# Designing a minibinder for a carboxymuconolactone decarboxylase family protein

Burying a greasy side chain tends to favour binding, while burying a charge or a backbone polar group without a partner carries a cost. This site presents all three: aromatic and aliphatic side chains, charged ones, and exposed backbone. The chemical problem is to match each with a suitable neighbour from a small helical scaffold.

The target is a carboxymuconolactone decarboxylase family protein from Thiohalophilus sp., and the binder has 93 residues. No experiment stands behind the structures or binding outcomes here; all are computed predictions.

Target sequence: MTRFTFHDENSAPQAARPAMQQAKDAFGFVPNLISGMVNSPALAEGYLTLSGLYANSHLTPREQQVALLAVSRYNSCDYCVSAHSMLADMAKLPADAIAALREDRPIDDPKLEALRTFTAKMVDKRGWLSEADVREFLDAGYEMKHVGDVILAVGIKTMSNYFNHIAQTPLDEAMSQYAWEHPAK

Starting binder: GDDDDDEELIELYEYLMKELKKLKKLSLKARKSGDPKDIKKFKKQRKKVKKLLKKAGISDDNLAYFDSDPEGIHYGAHQVILVLQRRIRLLRQ

Here is the predicted structure of the unmutated complex.
Amino acid sequence: MTRFTFHDENSAPQAARPAMQQAKDAFGFVPNLISGMVNSPALAEGYLTLSGLYANSHLTPREQQVALLAVSRYNSCDYCVSAHSMLADMAKLPADAIAALREDRPIDDPKLEALRTFTAKMVDKRGWLSEADVREFLDAGYEMKHVGDVILAVGIKTMSNYFNHIAQTPLDEAMSQYAWEHPAK
Amino acid sequence: GDDDDDEELIELYEYLMKELKKLKKLSLKARKSGDPKDIKKFKKQRKKVKKLLKKAGISDDNLAYFDSDPEGIHYGAHQVILVLQRRIRLLRQ
Repeated sequence: MTRFTFHDENSAPQAARPAMQQAKDAFGFVPNLISGMVNSPALAEGYLTLSGLYANSHLTPREQQVALLAVSRYNSCDYCVSAHSMLADMAKLPADAIAALREDRPIDDPKLEALRTFTAKMVDKRGWLSEADVREFLDAGYEMKHVGDVILAVGIKTMSNYFNHIAQTPLDEAMSQYAWEHPAK
Repeated sequence: GDDDDDEELIELYEYLMKELKKLKKLSLKARKSGDPKDIKKFKKQRKKVKKLLKKAGISDDNLAYFDSDPEGIHYGAHQVILVLQRRIRLLRQ
């Protein structure tokens, strides 16, 4: 299987260095995802830039992680489900909600469940949501601006989920407590 | 006037970002060393920053990061820096 090089600061080309520094600022280290993405500096910088904008979305930090986990679970990305389980725990998303997302089953909180379902439908239908789908999301207490935030989440995770499928990105040791494998493996 | 109020708010946000950057450095040091003195400095700065951010109106949802271990606090502090940077950009328009 063709593989990406997972760079460190010694092996990274000069074009990769801005994204490497961006990741260090955000996480305190360069996650394996980023060390691989920098083989395409535009991909790495785009991913990190959009992730930074997403932090300022109208979704709360916990809701931000629900959407990112929902996309990643739908796309069966072991790395991103593991990584966002950790980030969701840091944001204090309840452990039972994290488990529900990892297991692709309903979250007890009905507003978060509406977000999980809406996000999964967005990916599944490639944006072709029915009026009923959108209305169900709005009835749960969201607004059209949150529809936009979900679209941004889908875009961000499409970049990383697709990269990780091809690259077979190894899980970082820092994330090992949150390791996840799709049940069909 | 409104311009003076905006500049005072920008100065507050810049101060908060400085304190958050200090917290990020202390969290990394505490994680790498495991030294009780580093952990104590980290916990002291965390408590200070959490109080300042709450008084500045940072949401409880963002403050939740600050109940985490050093790695979680580094990430959370960065997320709040991004929020404050956007607020400053909007005030300067």

At the start, the binder's helix 3 lies against the target's T60 to R62 and M90 to K92. Helix 4 runs past target M90, L87, D25 to G28, G52 and N56, and helix 1 also reaches target D25 and G28. Below, target residues are always labelled as such, and all others are the binder's. Each mutant is built from and compared with the working design, the best so far, which is initially the starting binder.

## Along helices 3 and 4

Q: Is the pair A64→V and Y75→L favourable or unfavourable for binding?

A: Unfavourable, in the prediction. In helix 3, A64 rests against target K92, and the larger valine also reaches target P61 and A91. In helix 4, Y75 lies against target F27 and L87, but leucine holds only F27. Q79 and V83 pick up target A55 and N56 respectively, while Y65 leaves target P61, R86 leaves target N56, and the backbone hydrogen bond between L82 and target N56 disappears. The losses appear to outweigh the gains, though neither replacement can be blamed individually. The working design stays as it is.

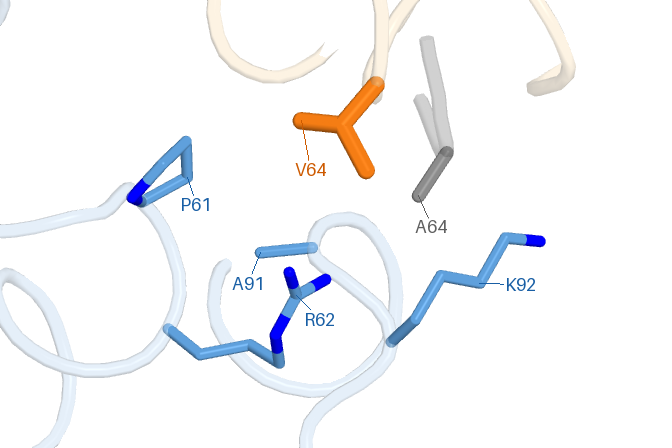
A64→V near target P61, R62, A91 and K92, with the old side chain gray, the new one orange and target residues blue. The close-ups each come from a single predicted structure, whose polar contacts are dashed; a bond that most other predictions lack is treated as absent in the text.

Q: Suppose only mutants that improve binding are worth making. Does L82→K qualify?

A: It doesn't; predicted binding falls sharply. L82, in helix 4, sits against target G52 and makes a backbone hydrogen bond with target N56. Lysine merely grazes N56. Farther away, L28 loses target G28, and the loop residue S68 loses its hydrogen bond to the backbone of target M90. Glycine leaves room for a nonpolar side chain to settle close to a helix but offers nothing to a charge, which probably explains why leucine is preferred.

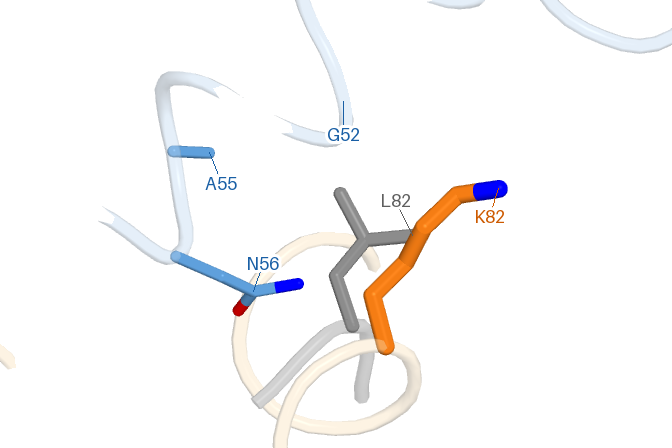
L82→K beside target G52, A55 and N56.

Q: A64→P with E71→Q: keep or toss?

A: Toss; modelled binding worsens. Proline extends the contact at position 64 from target K92 to P61 and A91. E71, in helix 4, leans on target M90, whereas glutamine only brushes target F29, M86, M90 and A174. Y65 gains a hydrogen bond to target Q65, but D61 comes off target P61 and S68 loses its hydrogen bond. Proline may strain helix 3, or the looser fit at 71 may be responsible; this mutant cannot separate the two.

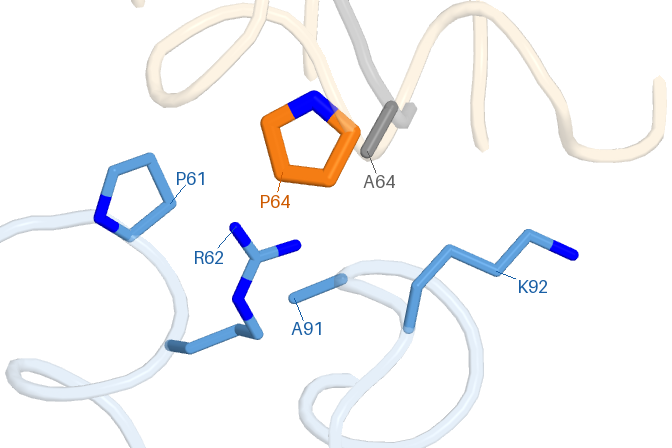
A64→P near target P61, R62, A91 and K92.

Q: What does Y75→H do to binding?

A: It is predicted to weaken binding greatly. Tyrosine spans target F27 and L87, while histidine retains only L87. Both target side chains are hydrophobic, so a smaller, more polar ring is plausibly a poor cover for them. With no other replacement present, the drop can be assigned to position 75, and tyrosine stays.

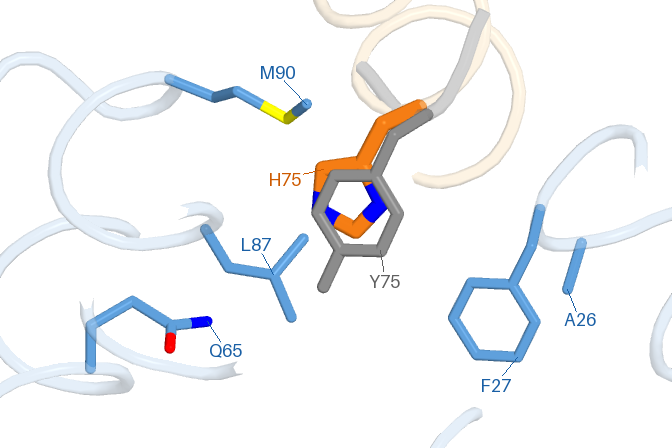
Y75→H among target A26, F27, Q65, L87 and M90.

Q: Is N62→L together with R86→I expected to enhance or reduce affinity?

A: It is expected to reduce it substantially. In the working design, N62 of helix 3 just skims target P61, and R86 of helix 4 rests on target N56. The mutant yields no reliable binding arrangement, so its new contacts cannot be read. Both replacements exchange a polar side chain for a greasy one, but the contacts do not reveal which does the harm or why. Neither is kept.

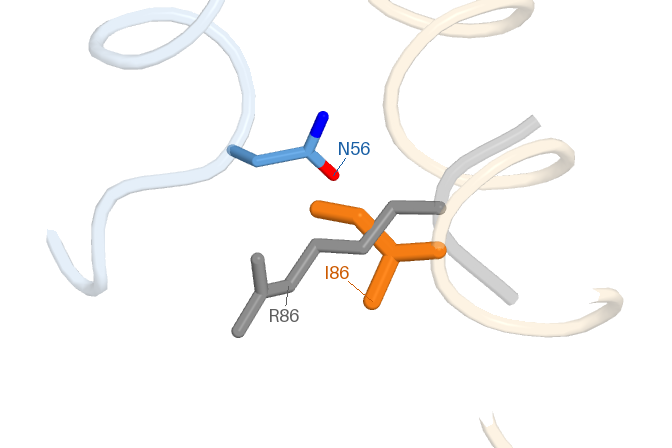
R86→I beside target N56, with the mutant overlaid on the working design's pose.

## Helix 3 and the surrounding contacts

Q: Is Y65→H favourable or unfavourable for binding?

A: Strongly unfavourable, as computed. Y65, in helix 3, bridges target P61, M90 and A91. Histidine still meets M90 and A91 but loses P61, and the hydrogen bond from nearby S68 to target M90 goes too. The likely reading is that this nonpolar patch needs the reach and broad face of tyrosine, which remains in place.

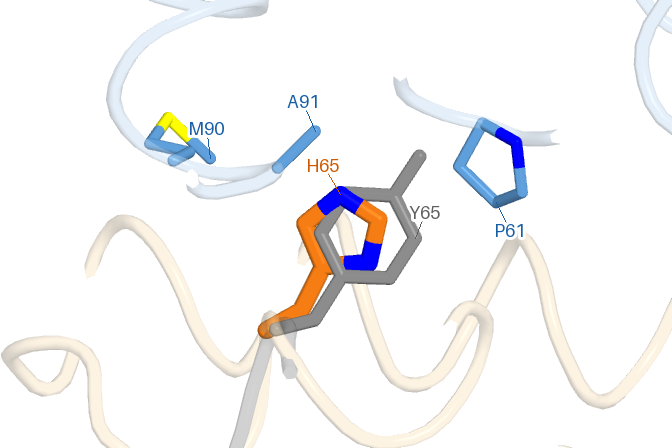
Y65→H near target P61, M90 and A91.

Q: If the requirement is better binding, does K24→T with Y75→F meet it?

A: It doesn't; predicted binding goes down. K24, in helix 1, donates a hydrogen bond to the backbone of target D25, while the shorter threonine makes no lasting contact. Phenylalanine preserves tyrosine's packing against target F27 and L87. N62 settles onto target P61, but L28 loses target G28, D61 loses target P61, and S68 loses its hydrogen bond. The missing lysine is a reasonable suspect, yet the missing tyrosine hydroxyl could also matter. Both replacements are dropped.

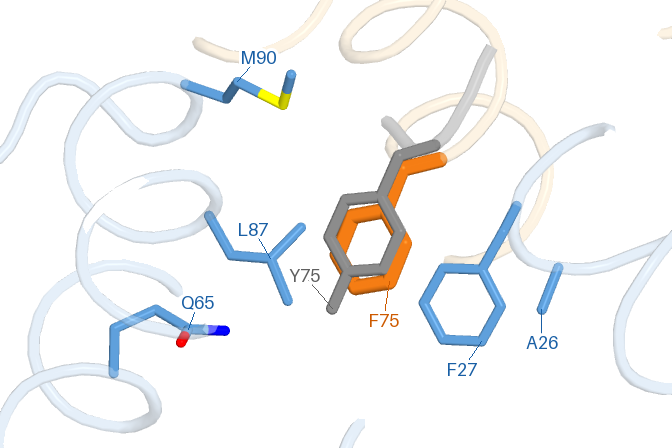
Y75→F among target A26, F27, Q65, L87 and M90.

Q: Y65→N: keep or toss?

A: Toss; predicted binding is much worse. Tyrosine's contacts with target P61, M90 and A91 give way to a model with no dependable placement of the binder. Asparagine is smaller than histidine and has no ring, so the result fits the inference that this position needs a large, mostly nonpolar surface.

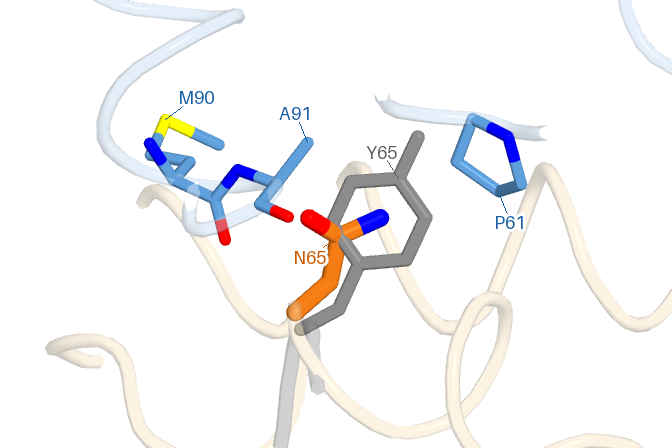
Y65→N near target P61, M90 and A91.

Q: What does D61→Y do to binding?

A: In the model, it weakens binding severely. D61, in helix 3, nestles against target T60 and P61 and forms a salt bridge with target R62. With tyrosine, the docking is too uncertain to describe. The replacement removes the negative charge and adds considerable bulk, and either could be the cause. Aspartate stays.

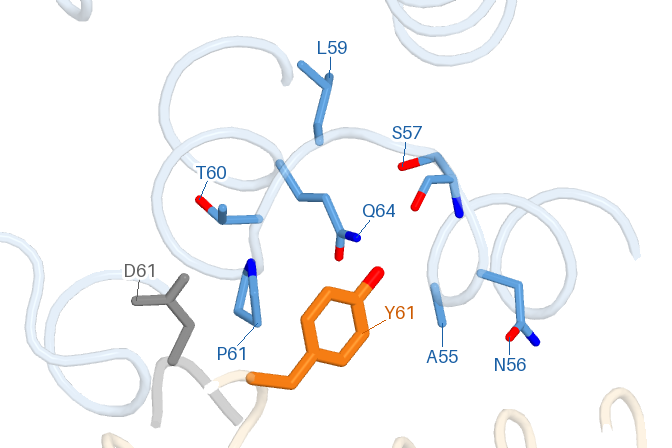
D61→Y near target A55, N56, S57, L59, T60, P61 and Q64, with the mutant overlaid on the working design's pose.

## The face of helix 4

Q: Is H74→Y expected to enhance or reduce affinity?

A: It is expected to enhance it. H74, in helix 4, hydrogen-bonds to the backbone of target D25 and G28 and touches target F27 and G28. Tyrosine bonds to the backbone of target K24 and D25 and lies along the whole stretch from target D25 to G28. Here a target helix ends and turns into a loop, a geometry that often leaves backbone carbonyls available. A longer aromatic side chain with a polar tip seems well suited to covering that turn while still hydrogen-bonding to it. H74→Y joins the working design.

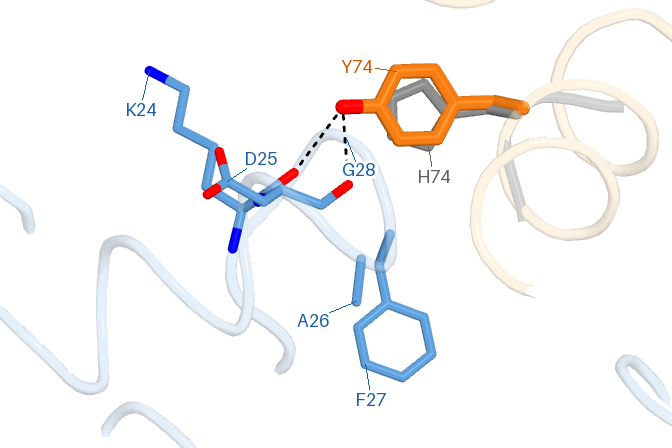
H74→Y beside target K24, D25, A26, F27 and G28.

Q: Is V83→P favourable or unfavourable for binding?

A: Very unfavourable, by prediction. V83 makes only glancing contact with target A55 and N56, yet the proline mutant has no trustworthy bound pose. So light a contact hardly explains the loss. More probably, proline, which lacks a backbone NH, distorts helix 4 right beside L82. Valine is retained.

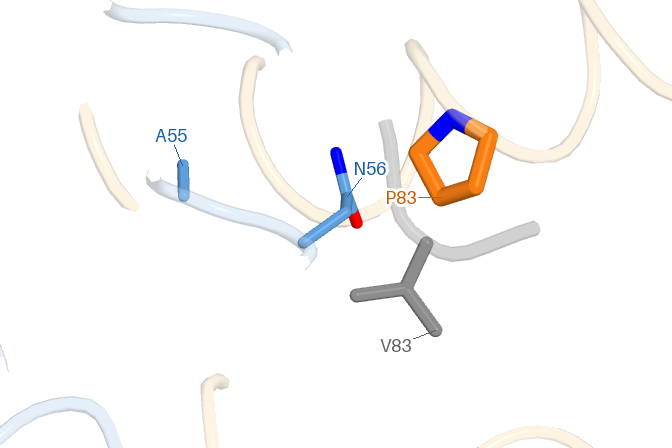
V83→P beside target A55 and N56.

Q: With room only for mutants that bind better, does E71→L with R86→N qualify?

A: It qualifies; predicted binding goes up. In the current working design E71 scarcely reaches target M90, whereas leucine packs against both target F29 and M90. Farther along helix 4, asparagine keeps the contact that arginine made with target N56, and L82 gains target A55. Replacing a carboxylate with a hydrocarbon next to phenylalanine and methionine is an appealing explanation, but neither replacement is tested alone, so the credit belongs to the pair. Both join H74→Y in the working design.

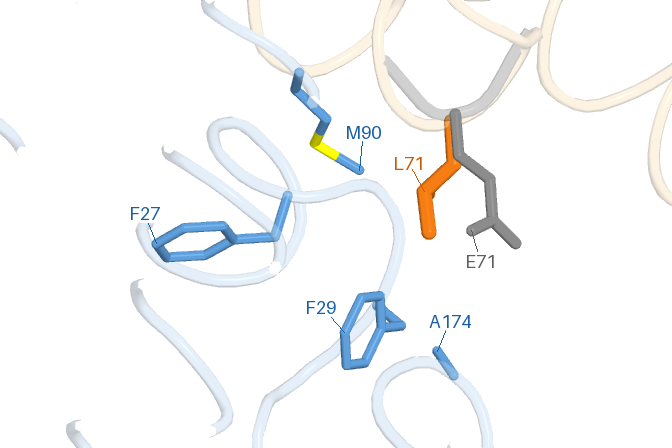
E71→L near target F27, F29, M90 and A174.

Q: Y75→E with H78→I: keep or toss?

A: Toss; computed binding worsens greatly. Y75 now covers target F27, L87 and M90, while glutamate gives up F27 and lies against target L87, M90 and A91. H78, also in helix 4, hydrogen-bonds to the backbone of target D25 and touches target D25 and A26. Isoleucine meets target A26 and F27 but cannot make that bond.

The binder shifts. K21 gains a salt bridge with target D25 and K24 bonds to the backbone of target A26, but L28 leaves target G28 and D61 loses its salt bridge with target R62. A charge on a greasy patch and a lost hydrogen bond could each contribute.

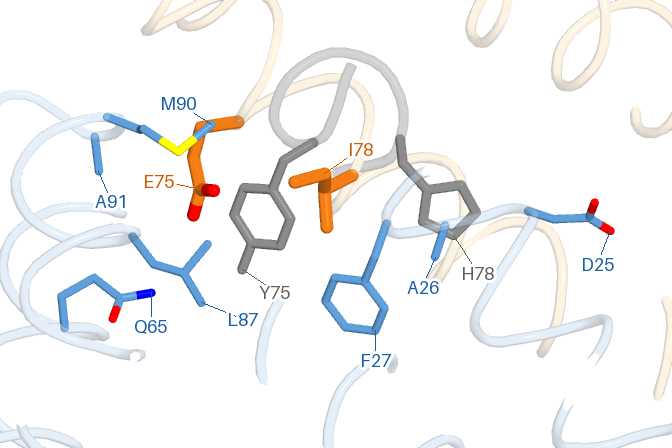
Y75→E and H78→I among target D25, A26, F27, Q65, L87, M90 and A91.

## Across the interface and its margins

Q: What do M17→I and N62→R together do to binding?

A: Nothing notable; predicted binding holds steady. Position 17, in helix 1, has no persistent target contact as either methionine or isoleucine. N62 only skims target P61, while arginine packs against it and hydrogen-bonds to the backbone of target A55. The added contacts bring no evident benefit to this pair, and the working design is unchanged.

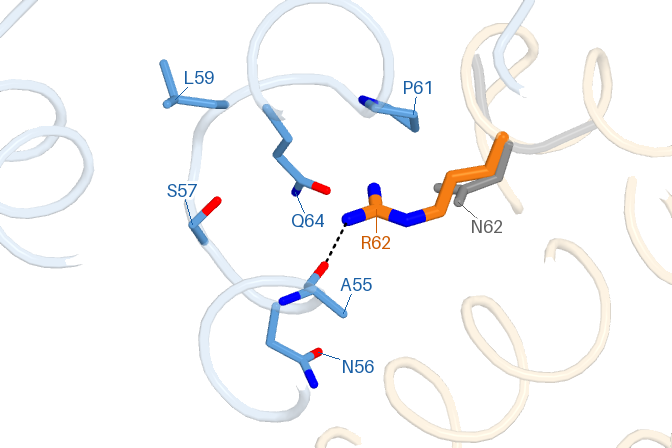
N62→R near target A55, N56, S57, L59, P61 and Q64.

Q: Is Y65→D expected to enhance or reduce affinity?

A: It is expected to reduce it sharply. Aspartate abandons target P61, M90 and A91 and makes only faint contact with target K92. The binder moves, and D61 no longer packs against target T60, P61 or R62. As with histidine and asparagine, a smaller, more polar side chain seems unable to hold helix 3 as tyrosine does, even with a positive target residue nearby. Y65 remains.

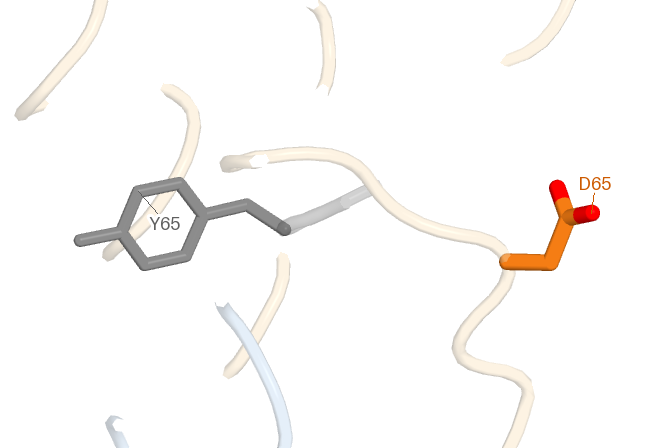
Y65→D, with the working design overlaid on the mutant's pose and no target residue close enough to draw.

Q: Is H78→N favourable or unfavourable for binding?

A: Markedly unfavourable, in the prediction. Asparagine touches target A26 and F27 but loses histidine's hydrogen bond and packing at target D25. The binder shifts again: K21 forms a salt bridge with target D25 and Y65 bonds to the backbone of target A91, while K24 loses its bond to target D25, L28 loses target G28 and D61 loses target T60. Asparagine can donate hydrogen bonds, yet here it loses the same one as isoleucine. This suggests that histidine's length and ring geometry matter, and it is retained.

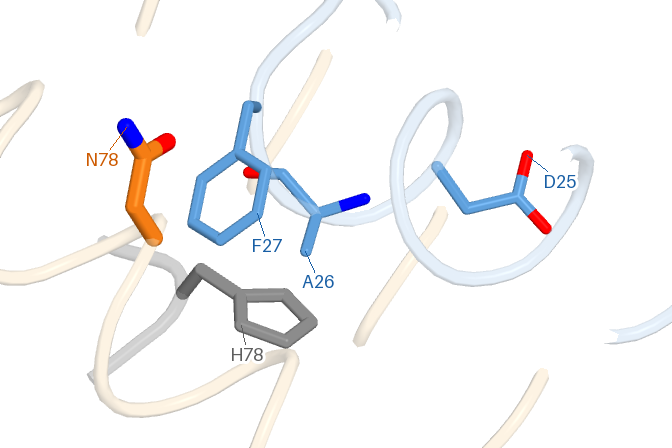
H78→N beside target D25, A26 and F27.

Q: If a mutant must improve binding to earn a place, does N62→R alone qualify?

A: It doesn't; predicted binding is flat. Arginine again turns a marginal contact with target P61 into firm packing and bonds to the backbone of target A55. Without M17→I the outcome is the same, so that replacement is unlikely to have masked a gain. The cost of immobilising and desolvating a long charged side chain may cancel the new interactions. N62 stays.

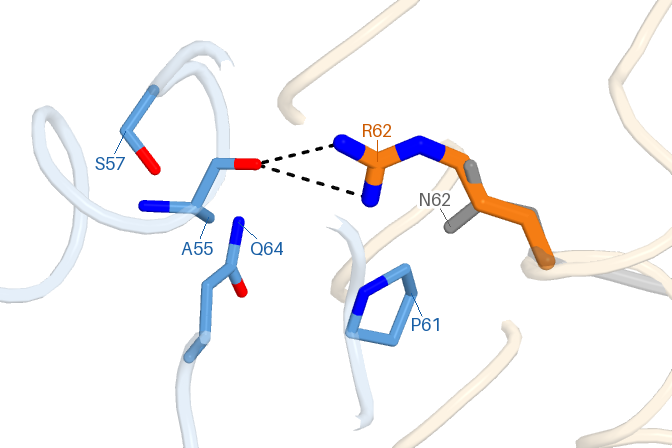
N62→R near target A55, S57, P61 and Q64.

Q: R46→K: keep or toss?

A: Either; modelled binding is essentially unaffected. Position 46 lies in helix 2, and neither positively charged side chain has a sustained contact with the target. L82 loses its packing against target G52 and A55, a distant change that the contacts at 46 do not explain. With no gain, the working design keeps arginine.

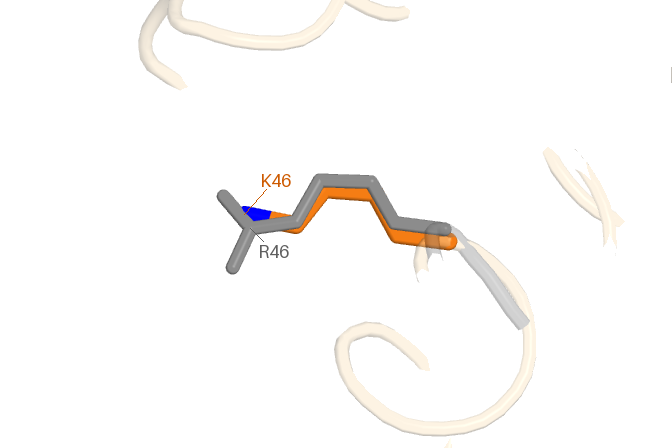
R46→K, with no target residue close enough to draw.

## What this target wants from a binder

The best design carries E71→L, H74→Y and R86→N. It is predicted to bind better than the starting binder, and its interface is modelled with confidence.

Final binder: GDDDDDEELIELYEYLMKELKKLKKLSLKARKSGDPKDIKKFKKQRKKVKKLLKKAGISDDNLAYFDSDPLGIYYGAHQVILVLQNRIRLLRQ

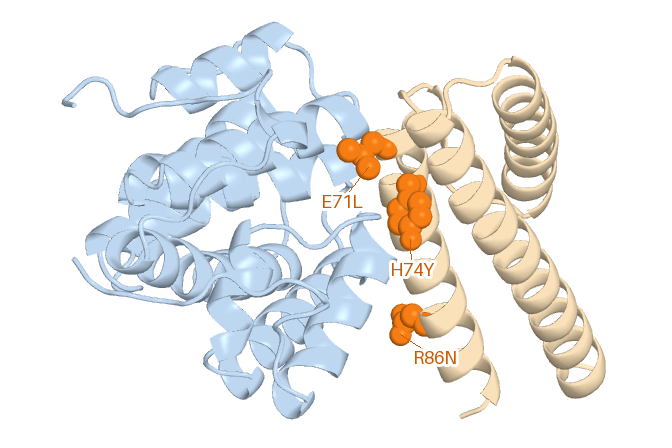
The final complex, with the target pale blue, the binder pale orange and the side chains that differ from the start as orange spheres.

The predictions favour large side chains over the target's nonpolar patches: Y65 on target P61, M90 and A91, Y75 on target F27, L87 and M90, and L82 on target G52 and A55. They also favour L71 against target F29 and M90, with the reservation that it is tested only alongside N86, which rests on target N56.

Around target K24 to G28, the preferred side chains both cover the surface and hydrogen-bond to its backbone. Tyrosine is favoured over histidine at 74, and histidine over asparagine at 78. K24 adds a backbone hydrogen bond there, though its own worth is not isolated. At 61, the models favour keeping the small acid that pairs with target R62.

They argue against smaller polar residues at 65 or 75, lysine at 82, tyrosine at 61 and proline at 83 within helix 4. Extra contacts alone are not enough, as arginine at 62 shows: they bring no predicted gain in binding.